The target is the antitoxin Xre/MbcA/ParS-like toxin-binding domain-containing protein from Marinobacter.

Target sequence: MTETRATEELREWAIQEAIALFEGDEMAAMKWMRTAQRGLGNRPPQGLMSTPKGIEKVRTLIGRLEHGVIT

Starting nanobody, numbered sequentially along the chain: EVQLVESGGGLVQPGRSLTLSCAASGFTFRSAIMGWYRQAPGKQRELVALIIIKYTGYADSVKGRFTISRDNAKNSIYLQMNSLRPEDTALYYCAKRPLGAKDPPAEDNFYWGQGTQVTVSS

Computed backbone of the complex, before any changes:
Amino acid sequence: MTETRATEELREWAIQEAIALFEGDEMAAMKWMRTAQRGLGNRPPQGLMSTPKGIEKVRTLIGRLEHGVIT
Amino acid sequence: EVQLVESGGGLVQPGRSLTLSCAASGFTFRSAIMGWYRQAPGKQRELVALIIIKYTGYADSVKGRFTISRDNAKNSIYLQMNSLRPEDTALYYCAKRPLGAKDPPAEDNFYWGQGTQVTVSS
């Protein structure tokens, strides 16, 4: 299945949001992207980033973590 | 407290240029999502441009004409508006957005300036 331009743009934005969650620390963000997350059913965020729905789940988790009591 | 102060609006002729500025305070600026929104009379506020770290996004109606930029040393963002058209006439707002947010804003987690008027008329 061919990825659309809109999906590529959404994925790039989500990656930037992850970097921003770690205050610009790209290494920490990429490690987080590879790591299983309880908020994603113990799946790594990068494994969800191939579809718009998966990207939205990752973006939702990022928003929850920014608003959470402990970051 | 979060404060956002826009400036640079005015009355300009079609085809001319204008630069908007937004000075920010009260939060960690470098890693915040910042954006420009606009609201024309009788319309809903709409996204114009977003900037996060070094990445930018634009509404289709302004691509190629508008450029958002960020100066972390001055805690400021800018909107360079070239080739202005009458349909760009609006009240322009600076905004700080939470991560993962969608448009339109759902809650009080968005922060807004008071706006600066841009009027493009012949």

All structures and binding effects described here are computed, and none of the binders has been made or measured.

## Variant 1: G57K and P105N

Our model suggests that G57K with P105N enhances recognition of the target. In CDR2, G57 has no lasting target contact, whereas K57 lies against target W13, which binder Y55 now also touches. The hydrocarbon stem of lysine plausibly helps cover the indole ring. Position 105 in CDR3 makes no steady contact before or after, although its contribution is not isolated. Both edits are carried forward.

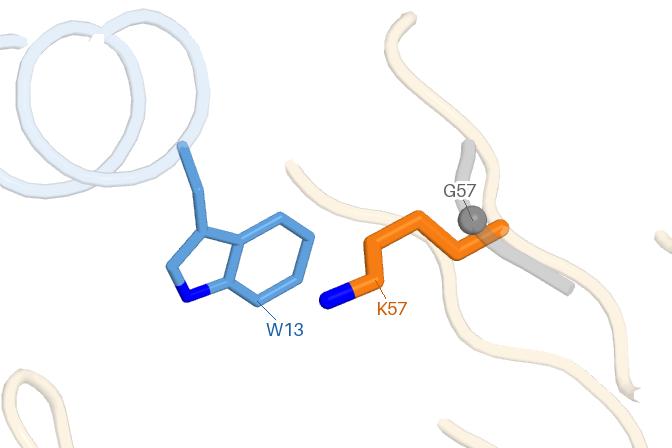
G57K beside target W13, with the old side chain in gray, the new one in orange and the target in blue. The close-ups each come from a single predicted structure, whose polar contacts are dashed; the discussion ignores those that don't recur across predictions.

## Variant 2: G100W and A101W

On a first computational pass, G100W with A101W seems to hurt binding severely. In the running best, these CDR3 residues hydrogen-bond through their backbones, G100 to target E17 and A101 to target R59. The variant has no reliable bound structure. Two indoles may prevent the loop from approaching the target helices so closely. Neither edit is kept.

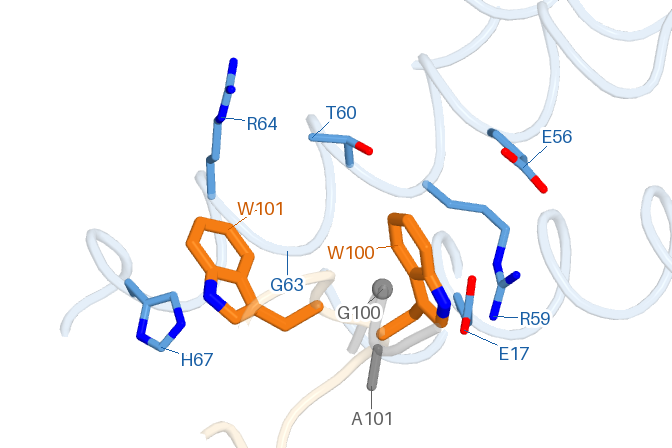
G100W and A101W with target residues including E17, R59, T60 and G63.

## Variant 3: I53L and L99H

Carrying I53L and L99H, the nanobody is predicted to bind far more weakly than the running best. In CDR2, either residue at position 53 touches target I19 and A20. In CDR3, L99 sits among target E17, A20, L21, I62 and E66, with a backbone hydrogen bond to E66. Histidine keeps that bond and adds another to E66, but loses L21 and I62. The polar gain probably cannot repay the lost hydrophobic packing, and the pair is dropped.

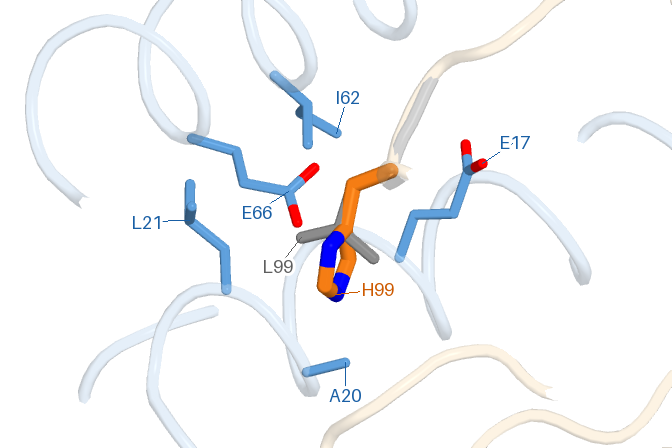
L99H among target E17, A20, L21, I62 and E66.

## Variant 4: S31N and I53N

Our model suggests that S31N with I53N leaves recognition about the same. In CDR1, S31 touches target A20 and E23, while N31 retains only E23. N53 exchanges the packing of isoleucine against target I19 and A20 for hydrogen bonds to the backbone and side chain of target Q16. Here, polar contacts may offset the nonpolar ones lost. The running best is unchanged.

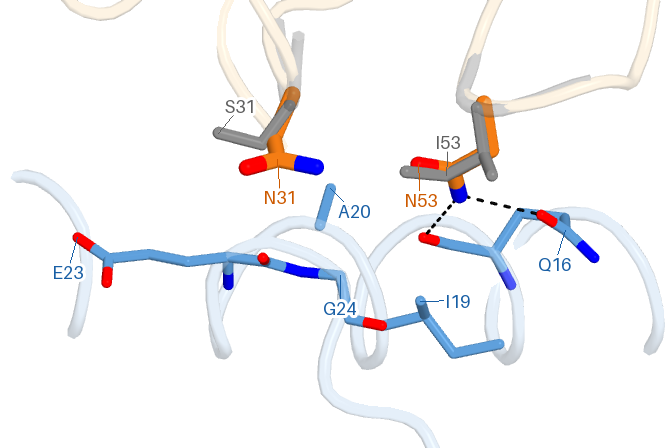
I53N and S31N with target Q16, I19, A20, E23 and G24.

## Variant 5: G100L and N109L

In the calculation, G100L with N109L seems to impair binding greatly. Before these CDR3 edits, the G100 backbone bonds to target E17 and N109 only grazes target H67. Afterwards, the binder cannot be placed with confidence. As in variant 2, crowding at position 100 is a plausible cause, but an effect of N109L cannot be excluded. Both edits are discarded.

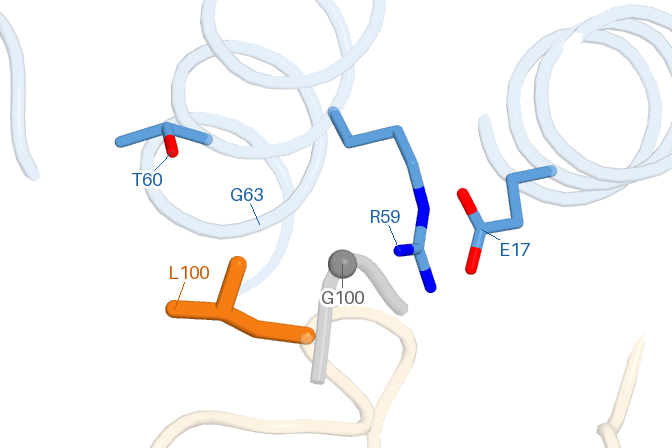
G100L near target E17, R59, T60 and G63.

## Variant 6: L50H and G100R

With L50H and G100R, the nanobody is expected to be a much weaker binder than the running best. L50 in CDR2 originally rests against target W13, and G100 bonds to target E17. The new contacts are too uncertain to interpret. Arginine might seem suited to the nearby glutamate, but its bulk may outweigh any attraction, and histidine offers W13 a more polar partner than leucine does. Neither is retained.

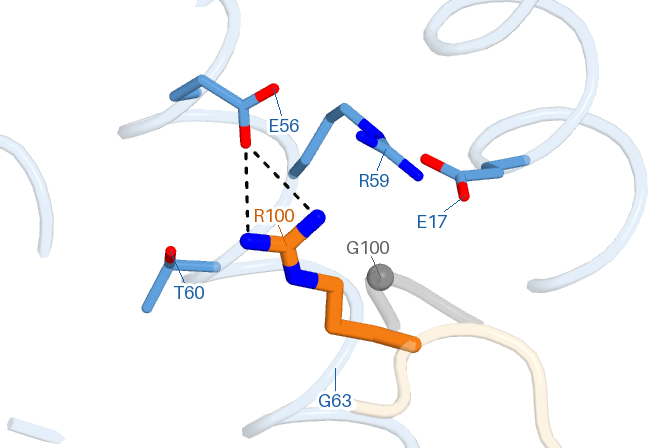
G100R near target E17, E56, R59, T60 and G63.

## Variant 7: I53L and K57L

Our model suggests that I53L with K57L improves recognition. Both CDR2 positions keep their partners: target I19 and A20 for L53, and target W13 for L57. Elsewhere, binder K102 in CDR3 gains a salt bridge with target E56. Leucine may suit the indole by covering it without bringing a charge, although the local contacts do not explain the gain. The tolerance of L53 here also points to L99H as the likelier liability in variant 3. This variant becomes the running best.

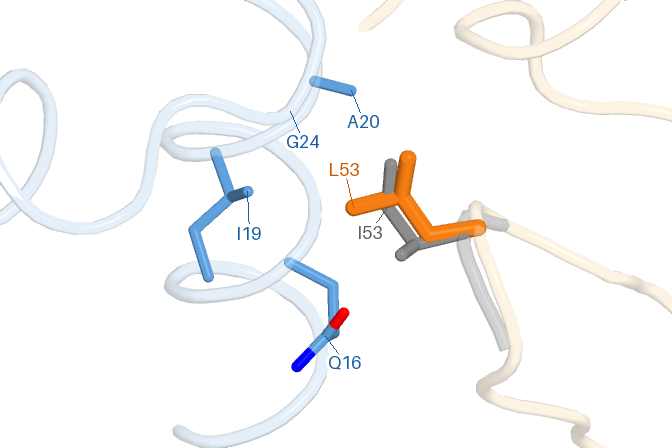
I53L beside target Q16, I19, A20 and G24.

## Variant 8: L57I and G100K

At first pass, L57I with G100K is predicted to hurt binding badly. L57 contacts target W13 and G100 bonds to target E17 in the running best, but no dependable complex emerges for the variant. Isoleucine preserves the hydrophobic character of position 57, so suspicion falls mainly on the long side chain added at position 100. The edits are not carried forward.

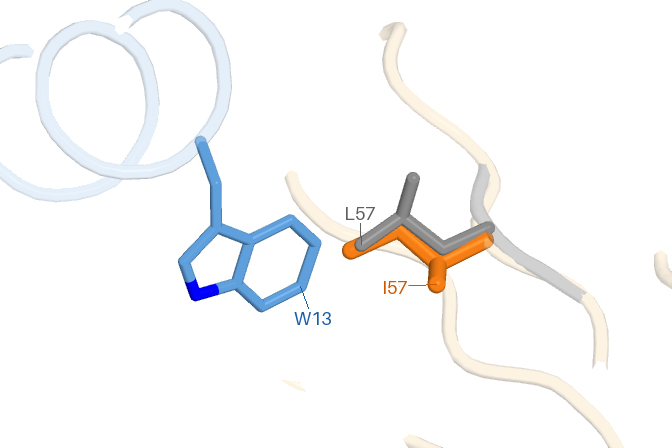
L57I beside target W13, with the variant superimposed on the earlier design's pose.

## Variant 9: S31V and L53Y

Carrying S31V and L53Y, the nanobody is modelled as a far weaker binder than the running best. S31 lightly brushes target A20 and E23, whereas V31 packs against E23 alone. Y53 keeps the contact of leucine with target I19 but loses A20. Binder I52 also parts from target A20, and binder Y55 from target W13. These wider losses suggest that the larger ring displaces CDR2, though valine may contribute. The running best stands.

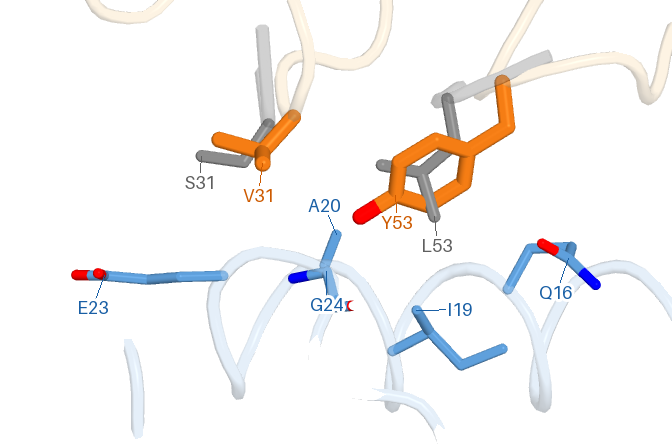
L53Y and S31V with target Q16, I19, A20, E23 and G24.

## Variant 10: S31G and L99I

Our model suggests that S31G with L99I strongly hinders recognition. S31 has only glancing contacts to lose, whereas L99 is seated against target A20, L21 and I62. The variant's binding geometry is unresolved. Isoleucine is as hydrophobic as leucine but branches nearer the backbone, so shape may matter at this site. Glycine could also loosen CDR1. Both edits are set aside.

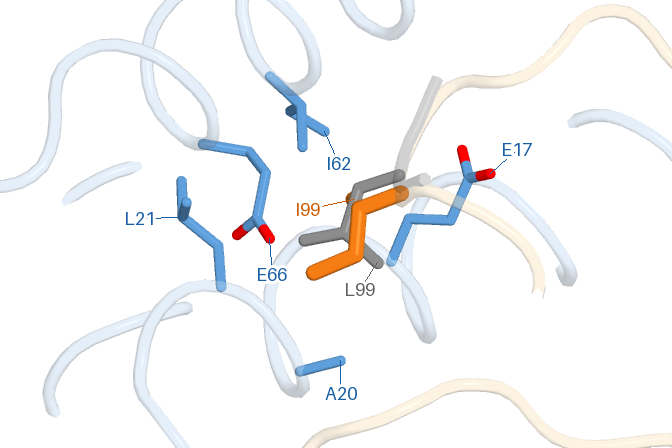
L99I among target E17, A20, L21, I62 and E66.

## Variant 11: I52S and K102H

As computed, I52S with K102H seems to weaken binding sharply. I52 in CDR2 spans target W13, Q16, E17 and A20 along one helix face. Serine retains W13 and Q16, hydrogen-bonding to the latter, but loses E17 and A20, while binder L53 loses target I19. H102 replaces the packing and salt bridge of lysine at target E56 with hydrogen bonds to target E56 and R59.

Binder K54 gains a backbone hydrogen bond to target Q16 and a salt bridge with target E26. These new polar contacts apparently fail to compensate for the losses, and neither edit is kept.

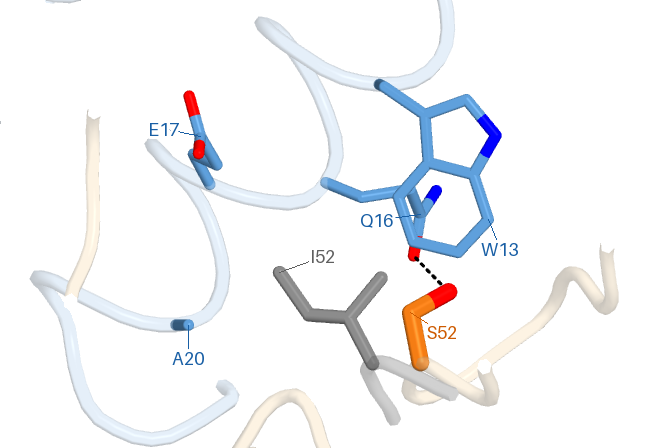
I52S against target W13, Q16, E17 and A20.

## Variant 12: I52Y and G100Y

With I52Y and G100Y, predicted binding falls far below that of the running best. Both original residues meet target E17, I52 by packing and G100 through its backbone. The variant gives no trustworthy bound arrangement. Either aromatic ring could be too large for its place against the helix, and their effects cannot be separated. The pair is dropped.

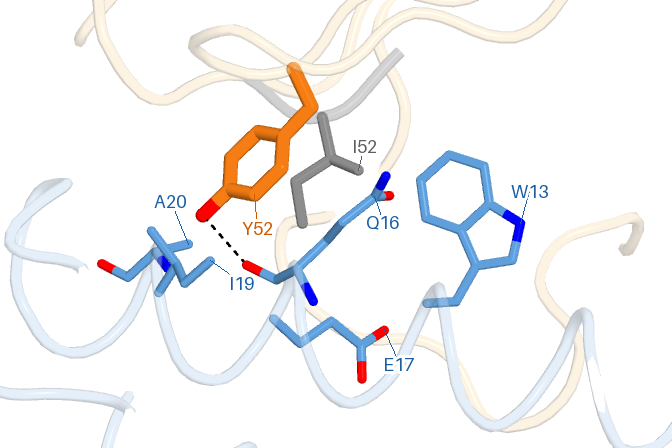
I52Y with target W13, Q16, E17, I19 and A20.

## Variant 13: L99K and G100W

Our model suggests that L99K with G100W greatly impairs recognition. The original CDR3 pair combines packing against target L21 and I62 with backbone bonds to target E66 and E17. Where the replacements would sit is uncertain. A charge at a partly hydrophobic site and an indole in place of glycine could each disrupt this segment. The running best is retained.

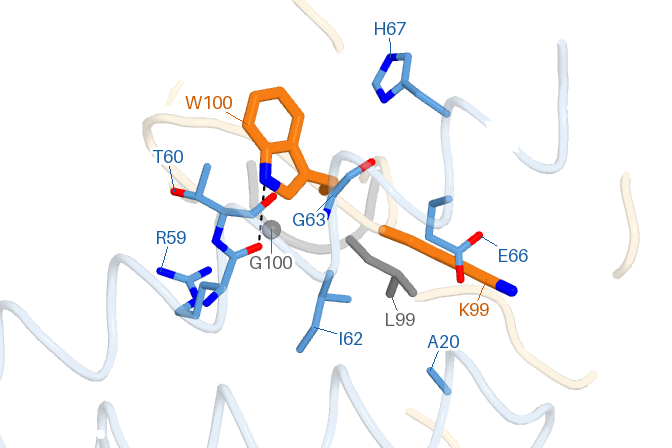
L99K and G100W with target residues including A20, R59, I62, G63 and E66.

## Variant 14: Y55R and L99V

A first look at the prediction indicates that Y55R with L99V hurts binding severely. Y55 in CDR2 lies across target E12, W13 and Q16, and L99 reaches target L21 and I62. No reliable contacts can be assigned after the edits. Valine may be too short to fill the leucine site, while arginine removes an aromatic surface beside W13. Neither edit is adopted.

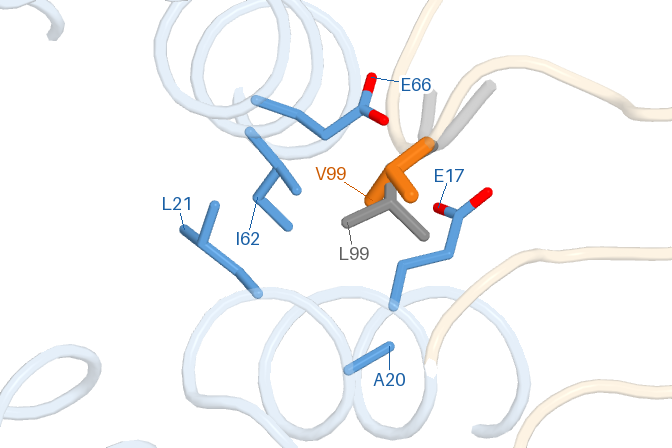
L99V among target E17, A20, L21, I62 and E66.

## Variant 15: I52L and Y55F

Carrying I52L and Y55F, the nanobody is expected to bind about as well as the running best. L52 keeps target W13, Q16 and E17 but loses A20. F55 keeps target E12 and Q16 but loses W13. Similar size and chemistry appear to preserve enough packing, and the tyrosine hydroxyl seems dispensable in this pairing. The running best keeps I52 and Y55.

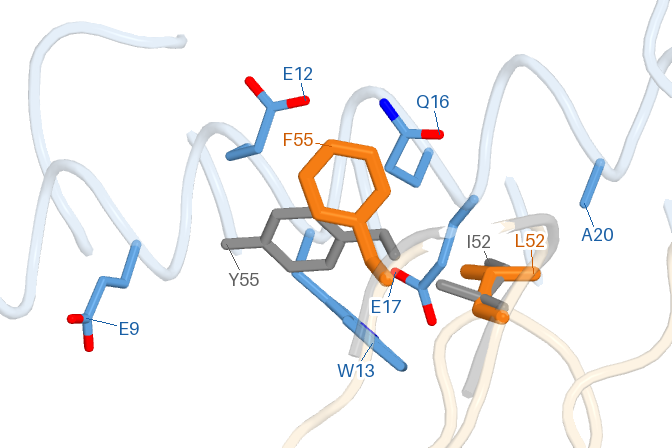
I52L and Y55F with target E9, E12, W13, Q16, E17 and A20.

## Variant 16: S31Y and R97L

Our model suggests that S31Y with R97L enhances recognition. Where serine only skims the surface, Y31 packs against target A20, E23 and G24 and hydrogen-bonds to the E23 backbone, in the loop beyond the helix. In CDR3, R97 places a positive charge near target R59, whereas neutral L97 has no persistent target contact.

Binder K102 gains a hydrogen bond to target T60 and loses its packing against target E56, keeping the salt bridge. Binder N109 stops packing against target H67. Added CDR1 contact and relief of repulsion may both contribute, and both edits are carried forward.

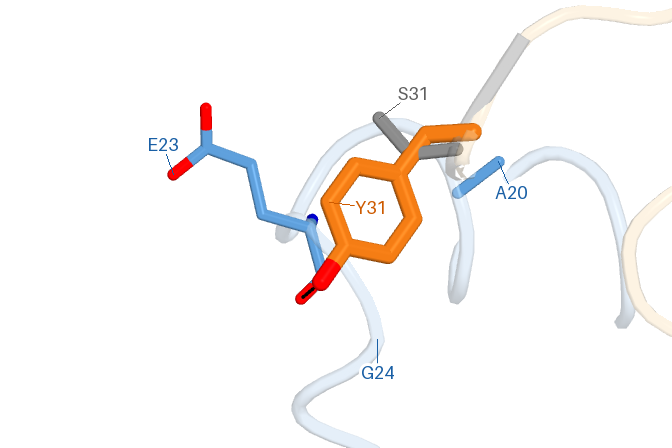
S31Y beside target A20, E23 and G24.

## Variant 17: L50Y and L99D

In the calculation, L50Y with L99D seems to damage binding heavily. Both leucines originally meet hydrophobic surfaces, L50 at target W13 and L99 at target A20, L21 and I62. The model finds no convincing placement for the variant. Aspartate would be costly to bury and could repel target E17 and E66, while tyrosine may crowd W13. Both edits are discarded.

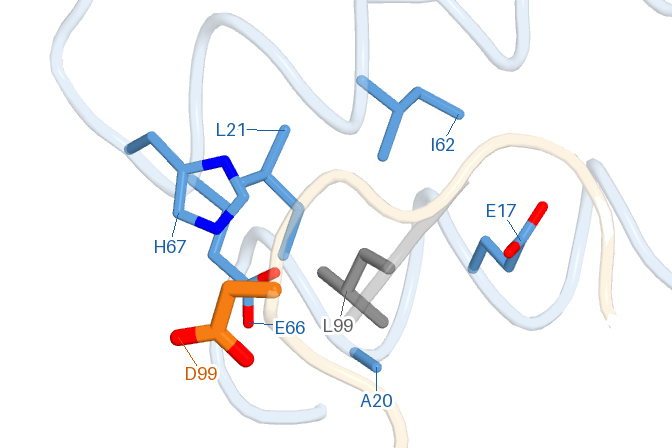
L99D among target E17, A20, L21, I62, E66 and H67, with the variant superimposed on the earlier design's pose.

## Final design and predicted preferences

Variant 16 ranks highest in the series. It differs from the start by S31Y, I53L, G57L, R97L and P105N, has a confidently modelled interface, and is predicted to bind far better than the starting nanobody.

Final sequence: EVQLVESGGGLVQPGRSLTLSCAASGFTFRYAIMGWYRQAPGKQRELVALIILKYTLYADSVKGRFTISRDNAKNSIYLQMNSLRPEDTALYYCAKLPLGAKDPNAEDNFYWGQGTQVTVSS

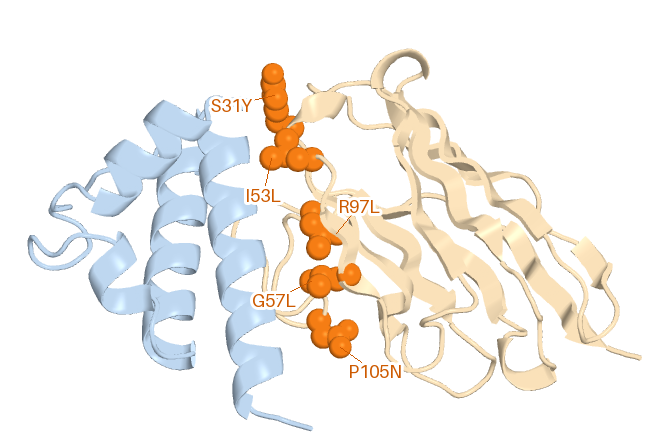
The final complex, with the target in pale blue, the binder in pale orange and side chains that differ from the start as orange spheres.

The predictions favor hydrophobic coverage of the target helix bearing W13 and A20. Binder I33, L50, I52, Y55 and L57 gather around target W13, and binder L53 reaches target I19. Medium aliphatic side chains suit binder positions 50, 52, 53 and 57, although asparagine is tolerated at 53 alongside S31N. An aromatic ring suits position 55. Tyrosine at 31, reaching the loop at target E23, is favored together with an uncharged residue at binder position 97.

In CDR3, the predictions favor leucine at 99 and glycine at 100, with the backbones of binder L99, G100 and A101 bonded to target E66, E17 and R59, respectively. Binder K102 supplies a positive partner for target E56, and binder N109 hydrogen-bonds to target H67.

The clearest changes to avoid are replacements of L99 or G100: every variant containing one is predicted to be far worse, although each carries two edits. With the same caveat, the predictions disfavor serine or tyrosine at binder position 52, tyrosine at 53, and a positive charge at 97 beside target R59.